Side-chain changes in an antibody Fv designed against Q10081

The target is the protein with UniProt accession Q10081: MSNLEFVYKYFNSLDVKELYDIYLLRTNVFVVEQKCAYPEVDEIDLKCGHLMLRNANGKLVAYARLIPEQQQTVRIGRVVVDPDERKNGYGRKLMLQALETSKQEFSSSKTFVLSSQEYAQPLYRSVGFKKCSDAYLEDGIPHVEMRLEL

The starting Fv, numbered sequentially along each chain: VH: QVQLVQSGAEVKKPGSSVKVSCKASGYTFTSYWMHWVRQAPGQGLEWIGEIDPSDSSTDYNQKFKGRATITADKSTSTAYMELSSLRSEDTAVYYCAREGYEDYDTPFDYWGQGTLVTVSS VL: QIQLTQSPSSLSASVGDRVTITCSASQYITFMYWYQQKPGKAPKAWIRGASELESGVPSRFSGSGSGTDYTLTISSLQPEDFATYYCQQYSSYPLTFGGGTKVEIK

Predicted structure:
Amino acid sequence: MSNLEFVYKYFNSLDVKELYDIYLLRTNVFVVEQKCAYPEVDEIDLKCGHLMLRNANGKLVAYARLIPEQQQTVRIGRVVVDPDERKNGYGRKLMLQALETSKQEFSSSKTFVLSSQEYAQPLYRSVGFKKCSDAYLEDGIPHVEMRLEL
Amino acid sequence: QVQLVQSGAEVKKPGSSVKVSCKASGYTFTSYWMHWVRQAPGQGLEWIGEIDPSDSSTDYNQKFKGRATITADKSTSTAYMELSSLRSEDTAVYYCAREGYEDYDTPFDYWGQGTLVTVSS
Amino acid sequence: QIQLTQSPSSLSASVGDRVTITCSASQYITFMYWYQQKPGKAPKAWIRGASELESGVPSRFSGSGSGTDYTLTISSLQPEDFATYYCQQYSSYPLTFGGGTKVEIK
């Protein structure tokens, strides 16, 4: 009964409004809310897929980027839910769709990876990811590598 | 409708073990992490450890590693925490608490009623 | 491990007063969580993500802060707000709680 729409595009297929919406959401959460002092926009954006979740009003409520890597691996990064749209289950819906979209767009992929802050592990475990490293610092913030094998 | 119902109060001698149960209902048990937290009389909250009931993977506060054992039984939707080599300072109310996963900022959203464990000679 | 220092440890205030509770972390954390505990009861989730109120939490409560310094504020204290409030971090294992702030109504 969801009035949700997933949109997946490579960078070159994004229109300027989609790009604006993506960067507004990412900067508001990672830079403004979380105070992560690192370059939020990077060159990986130019070479990856962008998965958008929009509600019935067309608002971008969640986002992830899908980065093909060597060894039949897809990295899921920049996982974010709009602060005003939390408590609706969009984080889990986004992750399920990220896996499904990755299988469709990168049909040889066998491994999915991400770098998780400690508190976010339950979300990723709920869709099948498992911790596969000790904690490490990423821009001064503790993270763990998580992996899902098909 | 989500409920976490814990086993009753226990009185134990030093050096013995206690196993507290936490029966979950009203949700899919294996979809949510379960945590154990204790509170000594008049004191604050102390995290003991966690379990993912889907595969029984655990993590412990190092303070309790070697003494605490957290398990889960999928068939009965019940989590357990066993604490061995009990001392008087282990006297506390022991809580189970569920962590959601809907979004990446979810707190411990449901707690059991607590189980008082008293350790005295 | 990350130490959370709550201040004050207790306070007494009148109905209608503005009450402020602080929680300071020994290092950066991403999100602070807040719990309310009434005597003889389990804690209840109160504020998530530093500032988002849980369902059923009155709008007189607010949370703010980032990095190492966080605040829970009650804009107009009510009798039902008598409780102990705990902050909690989930940025680094082991998970830790603050020492609590007991709020008493005069």

Every structure and binding effect described here is a computed prediction, not a measurement.

What happens if VL Tyr33, in CDR-L1, becomes methionine?

Prediction: VL Tyr33Met scores level with the starting design, which remains the parent, the best design so far. The tyrosine only grazes target Tyr119, and methionine makes no lasting contact with the target. The ring probably contributes little to this interface.

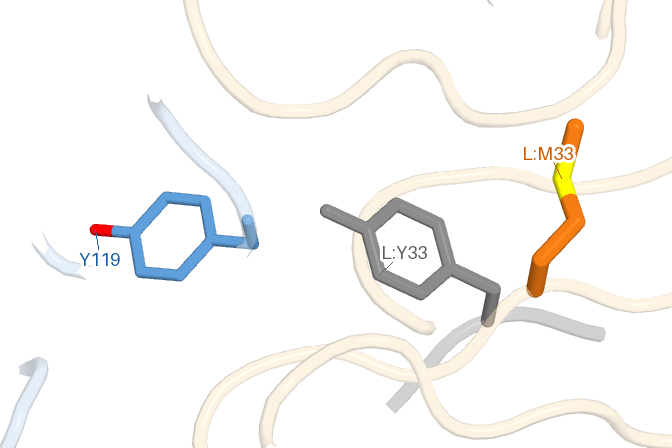
VL Tyr33Met beside target Tyr119, with the old side chain in gray, the new in orange and the target in blue. Each close-up shows one of several predicted models, with close polar atoms joined by dashes; the text follows the consensus of the predictions, so the two can differ.

What does valine do in place of VL Ser91, in CDR-L3?

Prediction: VL Ser91Val leaves computed affinity about the same, and the parent stands. Serine lightly brushes target Glu118 and Pro142, whereas valine rests against Pro142. A nonpolar branch suits a proline ring, but CDR-H3 both gains and loses contacts, which may obscure any benefit.

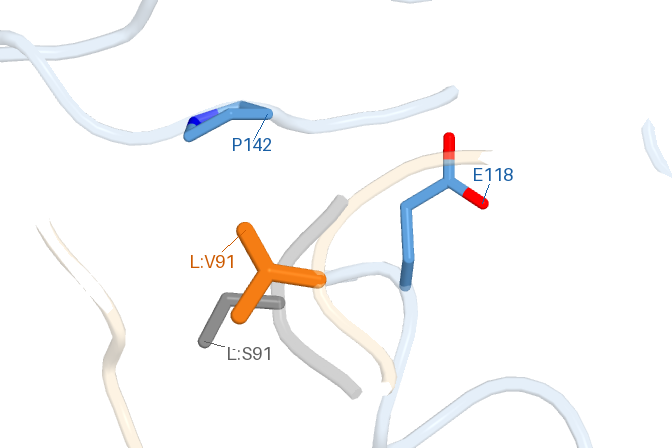
VL Ser91Val, shown with target Glu118 and Pro142.

How does tyrosine fare at the same position?

Prediction: VL Ser91Tyr is computed to be roughly neutral and is not kept. Reaching farther than serine, it hydrogen-bonds to the backbone of target Gly140 and lies against Ile141 and Pro142. Meanwhile VH Tyr104 loses contact with target Arg86, Tyr119 and Ala120, so gains and losses may cancel.

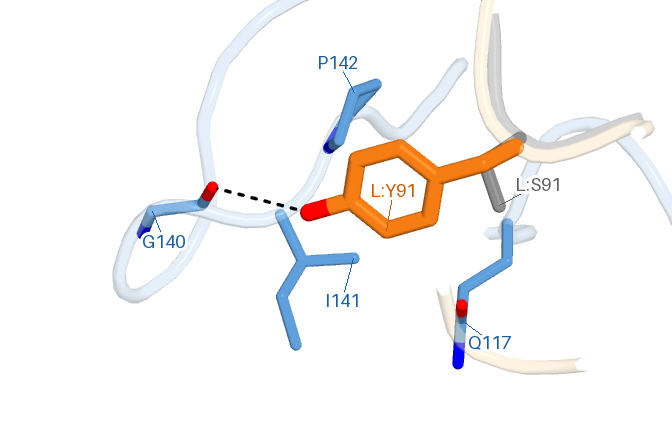
VL Ser91Tyr, shown with target Gln117, Gly140, Ile141 and Pro142.

And what if VL Ser91 becomes threonine?

Prediction: VL Ser91Thr is predicted to bind more tightly and becomes the parent. Threonine, like serine, only skims target Glu118 and Pro142, adding a light touch on Ile141. VH Tyr104 shifts from target Tyr119 and Ala120 toward Val29 and the backbone of Val79. These contacts do not clearly explain the gain. Since serine, valine and tyrosine score alike, a small branch and a hydroxyl may matter in combination.

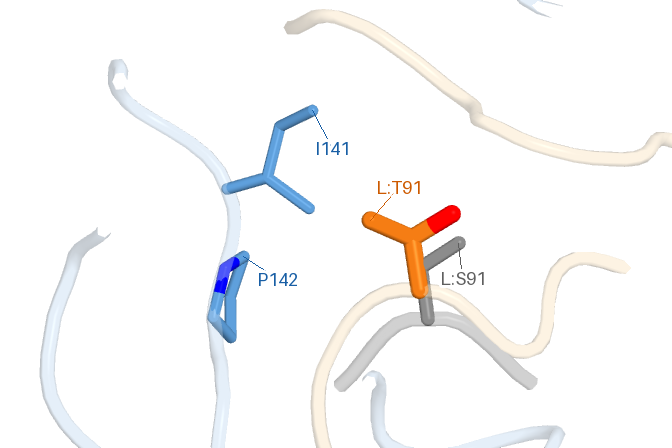
VL Ser91Thr beside target Ile141 and Pro142.

In CDR-H3, what follows from exchanging VH Tyr104 for tryptophan?

Prediction: VH Tyr104Trp scores far below the parent and is dropped. Tyrosine nestles among target Val29, Val80, Val81 and Arg86 and hydrogen-bonds to the backbone of Val79. The tryptophan variant cannot be placed reliably, so its contacts are unknown. Plausibly the larger ring system fits poorly and cannot reproduce that hydrogen bond.

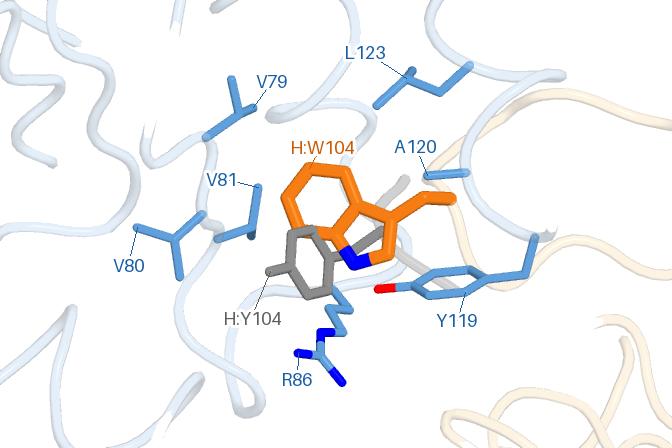
VH Tyr104Trp with target Val79, Val80, Val81, Arg86, Tyr119, Ala120 and Leu123.

What does the same exchange do at VH Tyr101, also in CDR-H3?

Prediction: VH Tyr101Trp makes little difference to predicted binding, so tyrosine stays. Either ring lies against target Arg92, Pro122 and Ser126. This helical surface seems to accept an aromatic face without rewarding extra size.

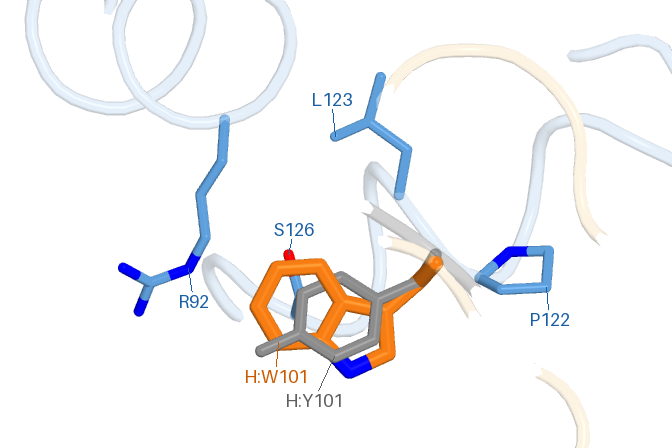
VH Tyr101Trp with target Arg92, Pro122, Leu123 and Ser126.

Suppose VH Asp103, in the same loop, becomes phenylalanine: what then?

Prediction: VH Asp103Phe is predicted to boost binding greatly, and it joins VL Thr91 in the parent. Aspartate sits against target Arg86 and Gly89 and hydrogen-bonds along the backbone from Lys87 to Gly91. Phenylalanine instead settles among target Val79, Val81, Gly91, Ala120 and Leu123. Its neighbor VH Glu102 takes over backbone bonds to target Lys87 and Gly89, while VH Tyr104 gives up target Val29, Val79 and Val80. The likely advantage is that a ring is buried in a nonpolar pocket while the target's polar loop still finds a partner.

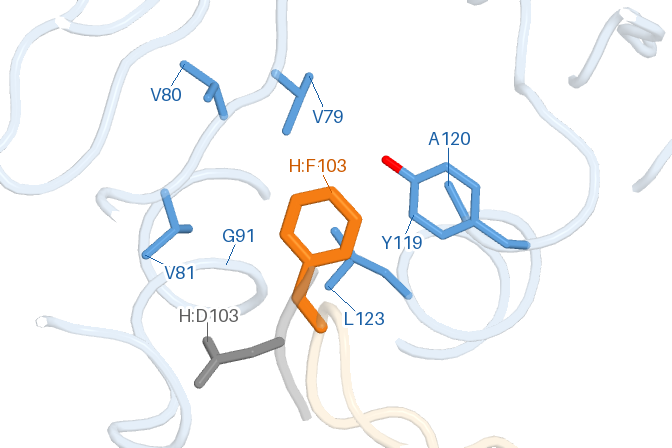
VH Asp103Phe with target Val79, Val80, Val81, Gly91, Tyr119, Ala120 and Leu123.

How does CDR-L3 respond to tryptophan in place of VL Ser92?

Prediction: VL Ser92Trp is computed to be strongly unfavorable and is set aside. Serine scarcely reaches target Glu118 and Pro142, while tryptophan presses against Leu137 and Pro142. Although other contacts appear too, VH Glu102 loses its hold on target Lys87 and Gly89. Bulk here may shift the Fv at the expense of CDR-H3.

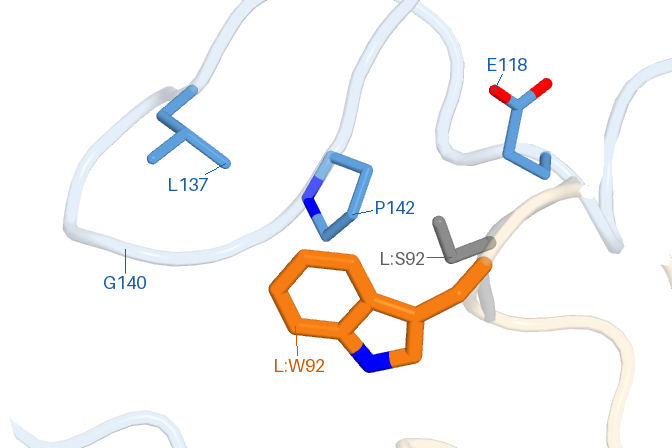
VL Ser92Trp with target Glu118, Leu137, Gly140 and Pro142.

What comes of turning VL Arg48, a framework residue, into histidine?

Prediction: VL Arg48His scores about even with the parent, which is retained. Arginine lies against target Lys87, bringing like charges together. Histidine, usually uncharged, keeps the contact without the repulsion, but the salt bridge from VH Asp105 to that lysine disappears. Removing the charge is apparently not enough.

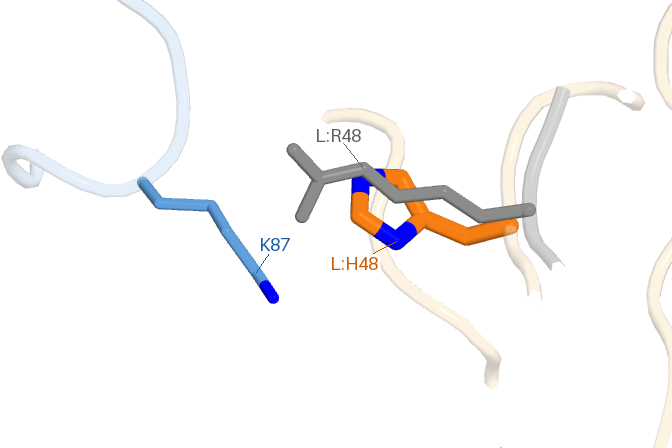
VL Arg48His beside target Lys87.

Back in CDR-H3, what if VH Glu99 becomes tyrosine?

Prediction: with VH Glu99Tyr, predicted affinity is much lower, and glutamate stays. Glutamate rests against target Pro122, but the variant yields no trustworthy model of the complex. Crowding by the rigid ring is one possible cause, though there are no contacts to confirm it.

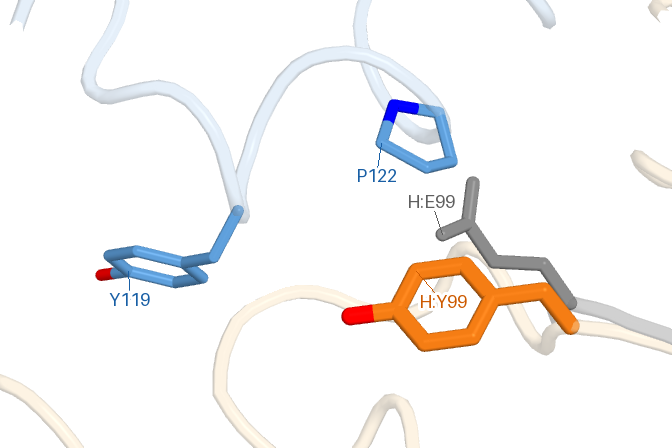
VH Glu99Tyr with target Tyr119 and Pro122.

What does tyrosine do in place of VL Arg48?

Prediction: VL Arg48Tyr scores above the parent and is carried forward. Tyrosine keeps arginine's contact with target Lys87 without the like charge. VH Asp59 gains a salt bridge to target Lys131, but it does so with histidine too, so that alone cannot account for the result. More plausibly, tyrosine offers the lysine's carbon chain a broad neutral ring while, unlike histidine, preserving the VH Asp105 salt bridge.

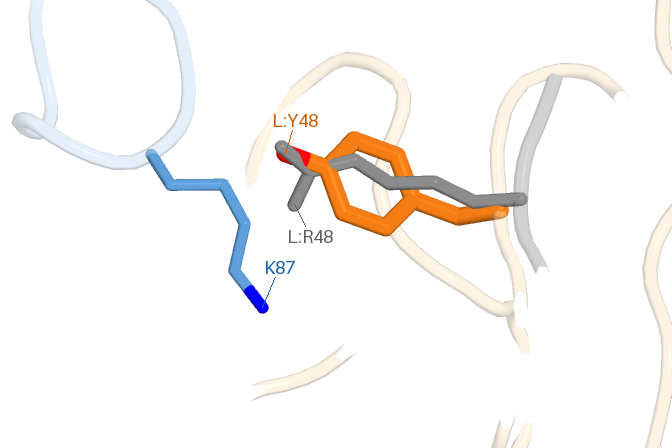
VL Arg48Tyr beside target Lys87.

In CDR-H2, what is the effect of replacing VH Glu50 with tyrosine?

Prediction: VH Glu50Tyr is predicted to bind more weakly, so the parent is unchanged. Glutamate forms a salt bridge with target Arg125, whereas tyrosine finds no stable partner. The bridges from VH Asp52 and Asp55 to target Lys130, and from VH Asp59 to target Lys131, also vanish. This suggests that the loop's acids engage the basic patch as a group.

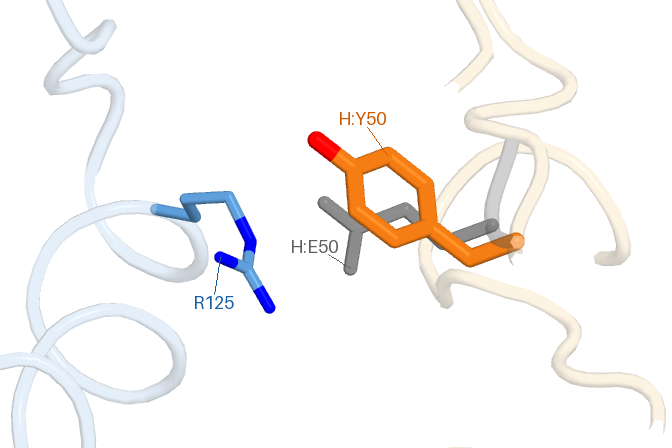
VH Glu50Tyr beside target Arg125.

What about glutamate in place of VH Trp33, in CDR-H1?

Prediction: VH Trp33Glu is predicted to diminish binding sharply and is discarded. Tryptophan lies against target Arg125. Glutamate keeps that contact and adds a salt bridge, but the arginine loses its bridge to VH Glu50 and its hydrogen bond to VL Tyr93. The new acid seems merely to displace existing partners, while giving up a broad ring well suited to arginine's flat, charged end.

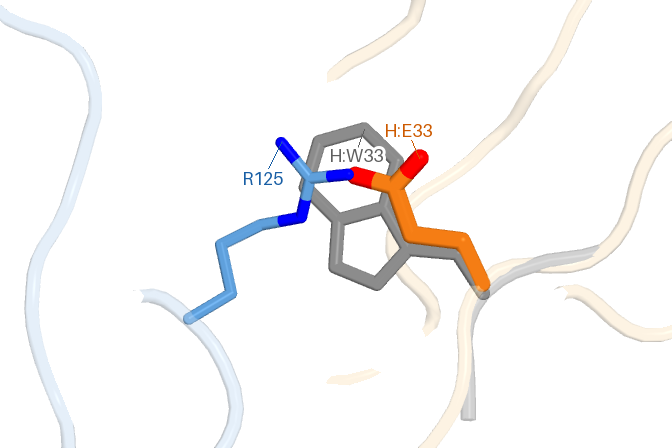
VH Trp33Glu beside target Arg125.

What happens when VL Tyr90, in CDR-L3, becomes serine?

Prediction: VL Tyr90Ser scores below the parent and is not adopted. Both residues make a backbone-to-backbone hydrogen bond with target Tyr119, but only tyrosine covers Glu118, Tyr119 and Pro122. The cost probably lies in that lost ring surface, which new contacts elsewhere do not appear to repay.

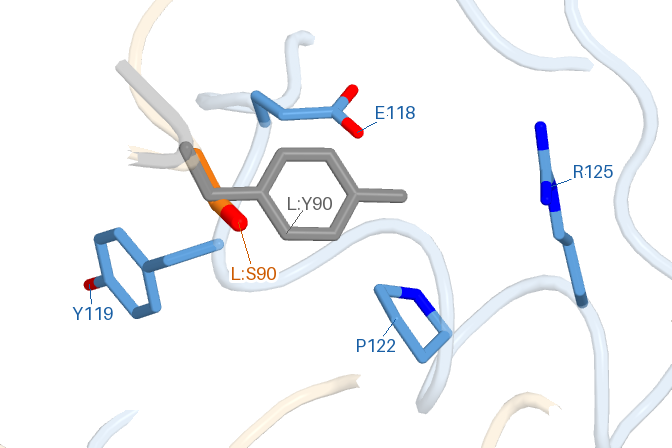
VL Tyr90Ser with target Glu118, Tyr119, Pro122 and Arg125.

The best design of the series carries VH Asp103Phe and VL Arg48Tyr/Ser91Thr. It scores far above the start, and its interface is modelled with confidence.

Its sequence: VH: QVQLVQSGAEVKKPGSSVKVSCKASGYTFTSYWMHWVRQAPGQGLEWIGEIDPSDSSTDYNQKFKGRATITADKSTSTAYMELSSLRSEDTAVYYCAREGYEFYDTPFDYWGQGTLVTVSS VL: QIQLTQSPSSLSASVGDRVTITCSASQYITFMYWYQQKPGKAPKAWIYGASELESGVPSRFSGSGSGTDYTLTISSLQPEDFATYYCQQYTSYPLTFGGGTKVEIK

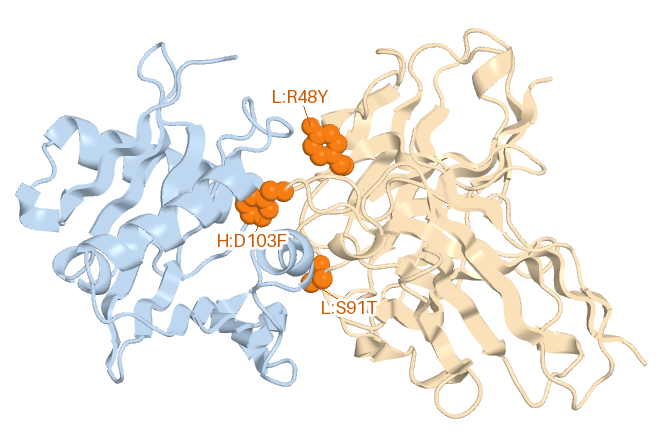
The whole final complex, with the target in pale blue, the Fv in pale orange and the side chains that differ from the start as orange spheres.

What, then, does this target want from a binder? The predictions favor a nonpolar ring at VH 103, where phenylalanine occupies the pocket lined by target Val79, Val81, Ala120 and Leu123. Beside it they favor tyrosine at VH 104 and accept tyrosine or tryptophan at VH 101. Around target Lys87 they prefer a neutral tyrosine at VL 48, accompanied in the model by the acids VH Glu102, VH Asp105 and VL Glu54.

At target Arg125, the favored arrangement pairs the ring of VH Trp33 with the charges of VH Glu50 and Glu99, while the CDR-H2 aspartates meet target Lys130 and Lys131. In CDR-L3, the predictions favor VL Tyr90 across target Glu118, Tyr119 and Pro122, followed by threonine at VL 91 and a small serine at VL 92.

They argue against tryptophan at VH 104 or VL 92, tyrosine in place of the acids at VH 50 or VH 99, and trading the rings of VH Trp33 and VL Tyr90 for smaller polar groups. An added contact does not by itself raise predicted affinity, so each is best weighed against what the rest of the interface gives up.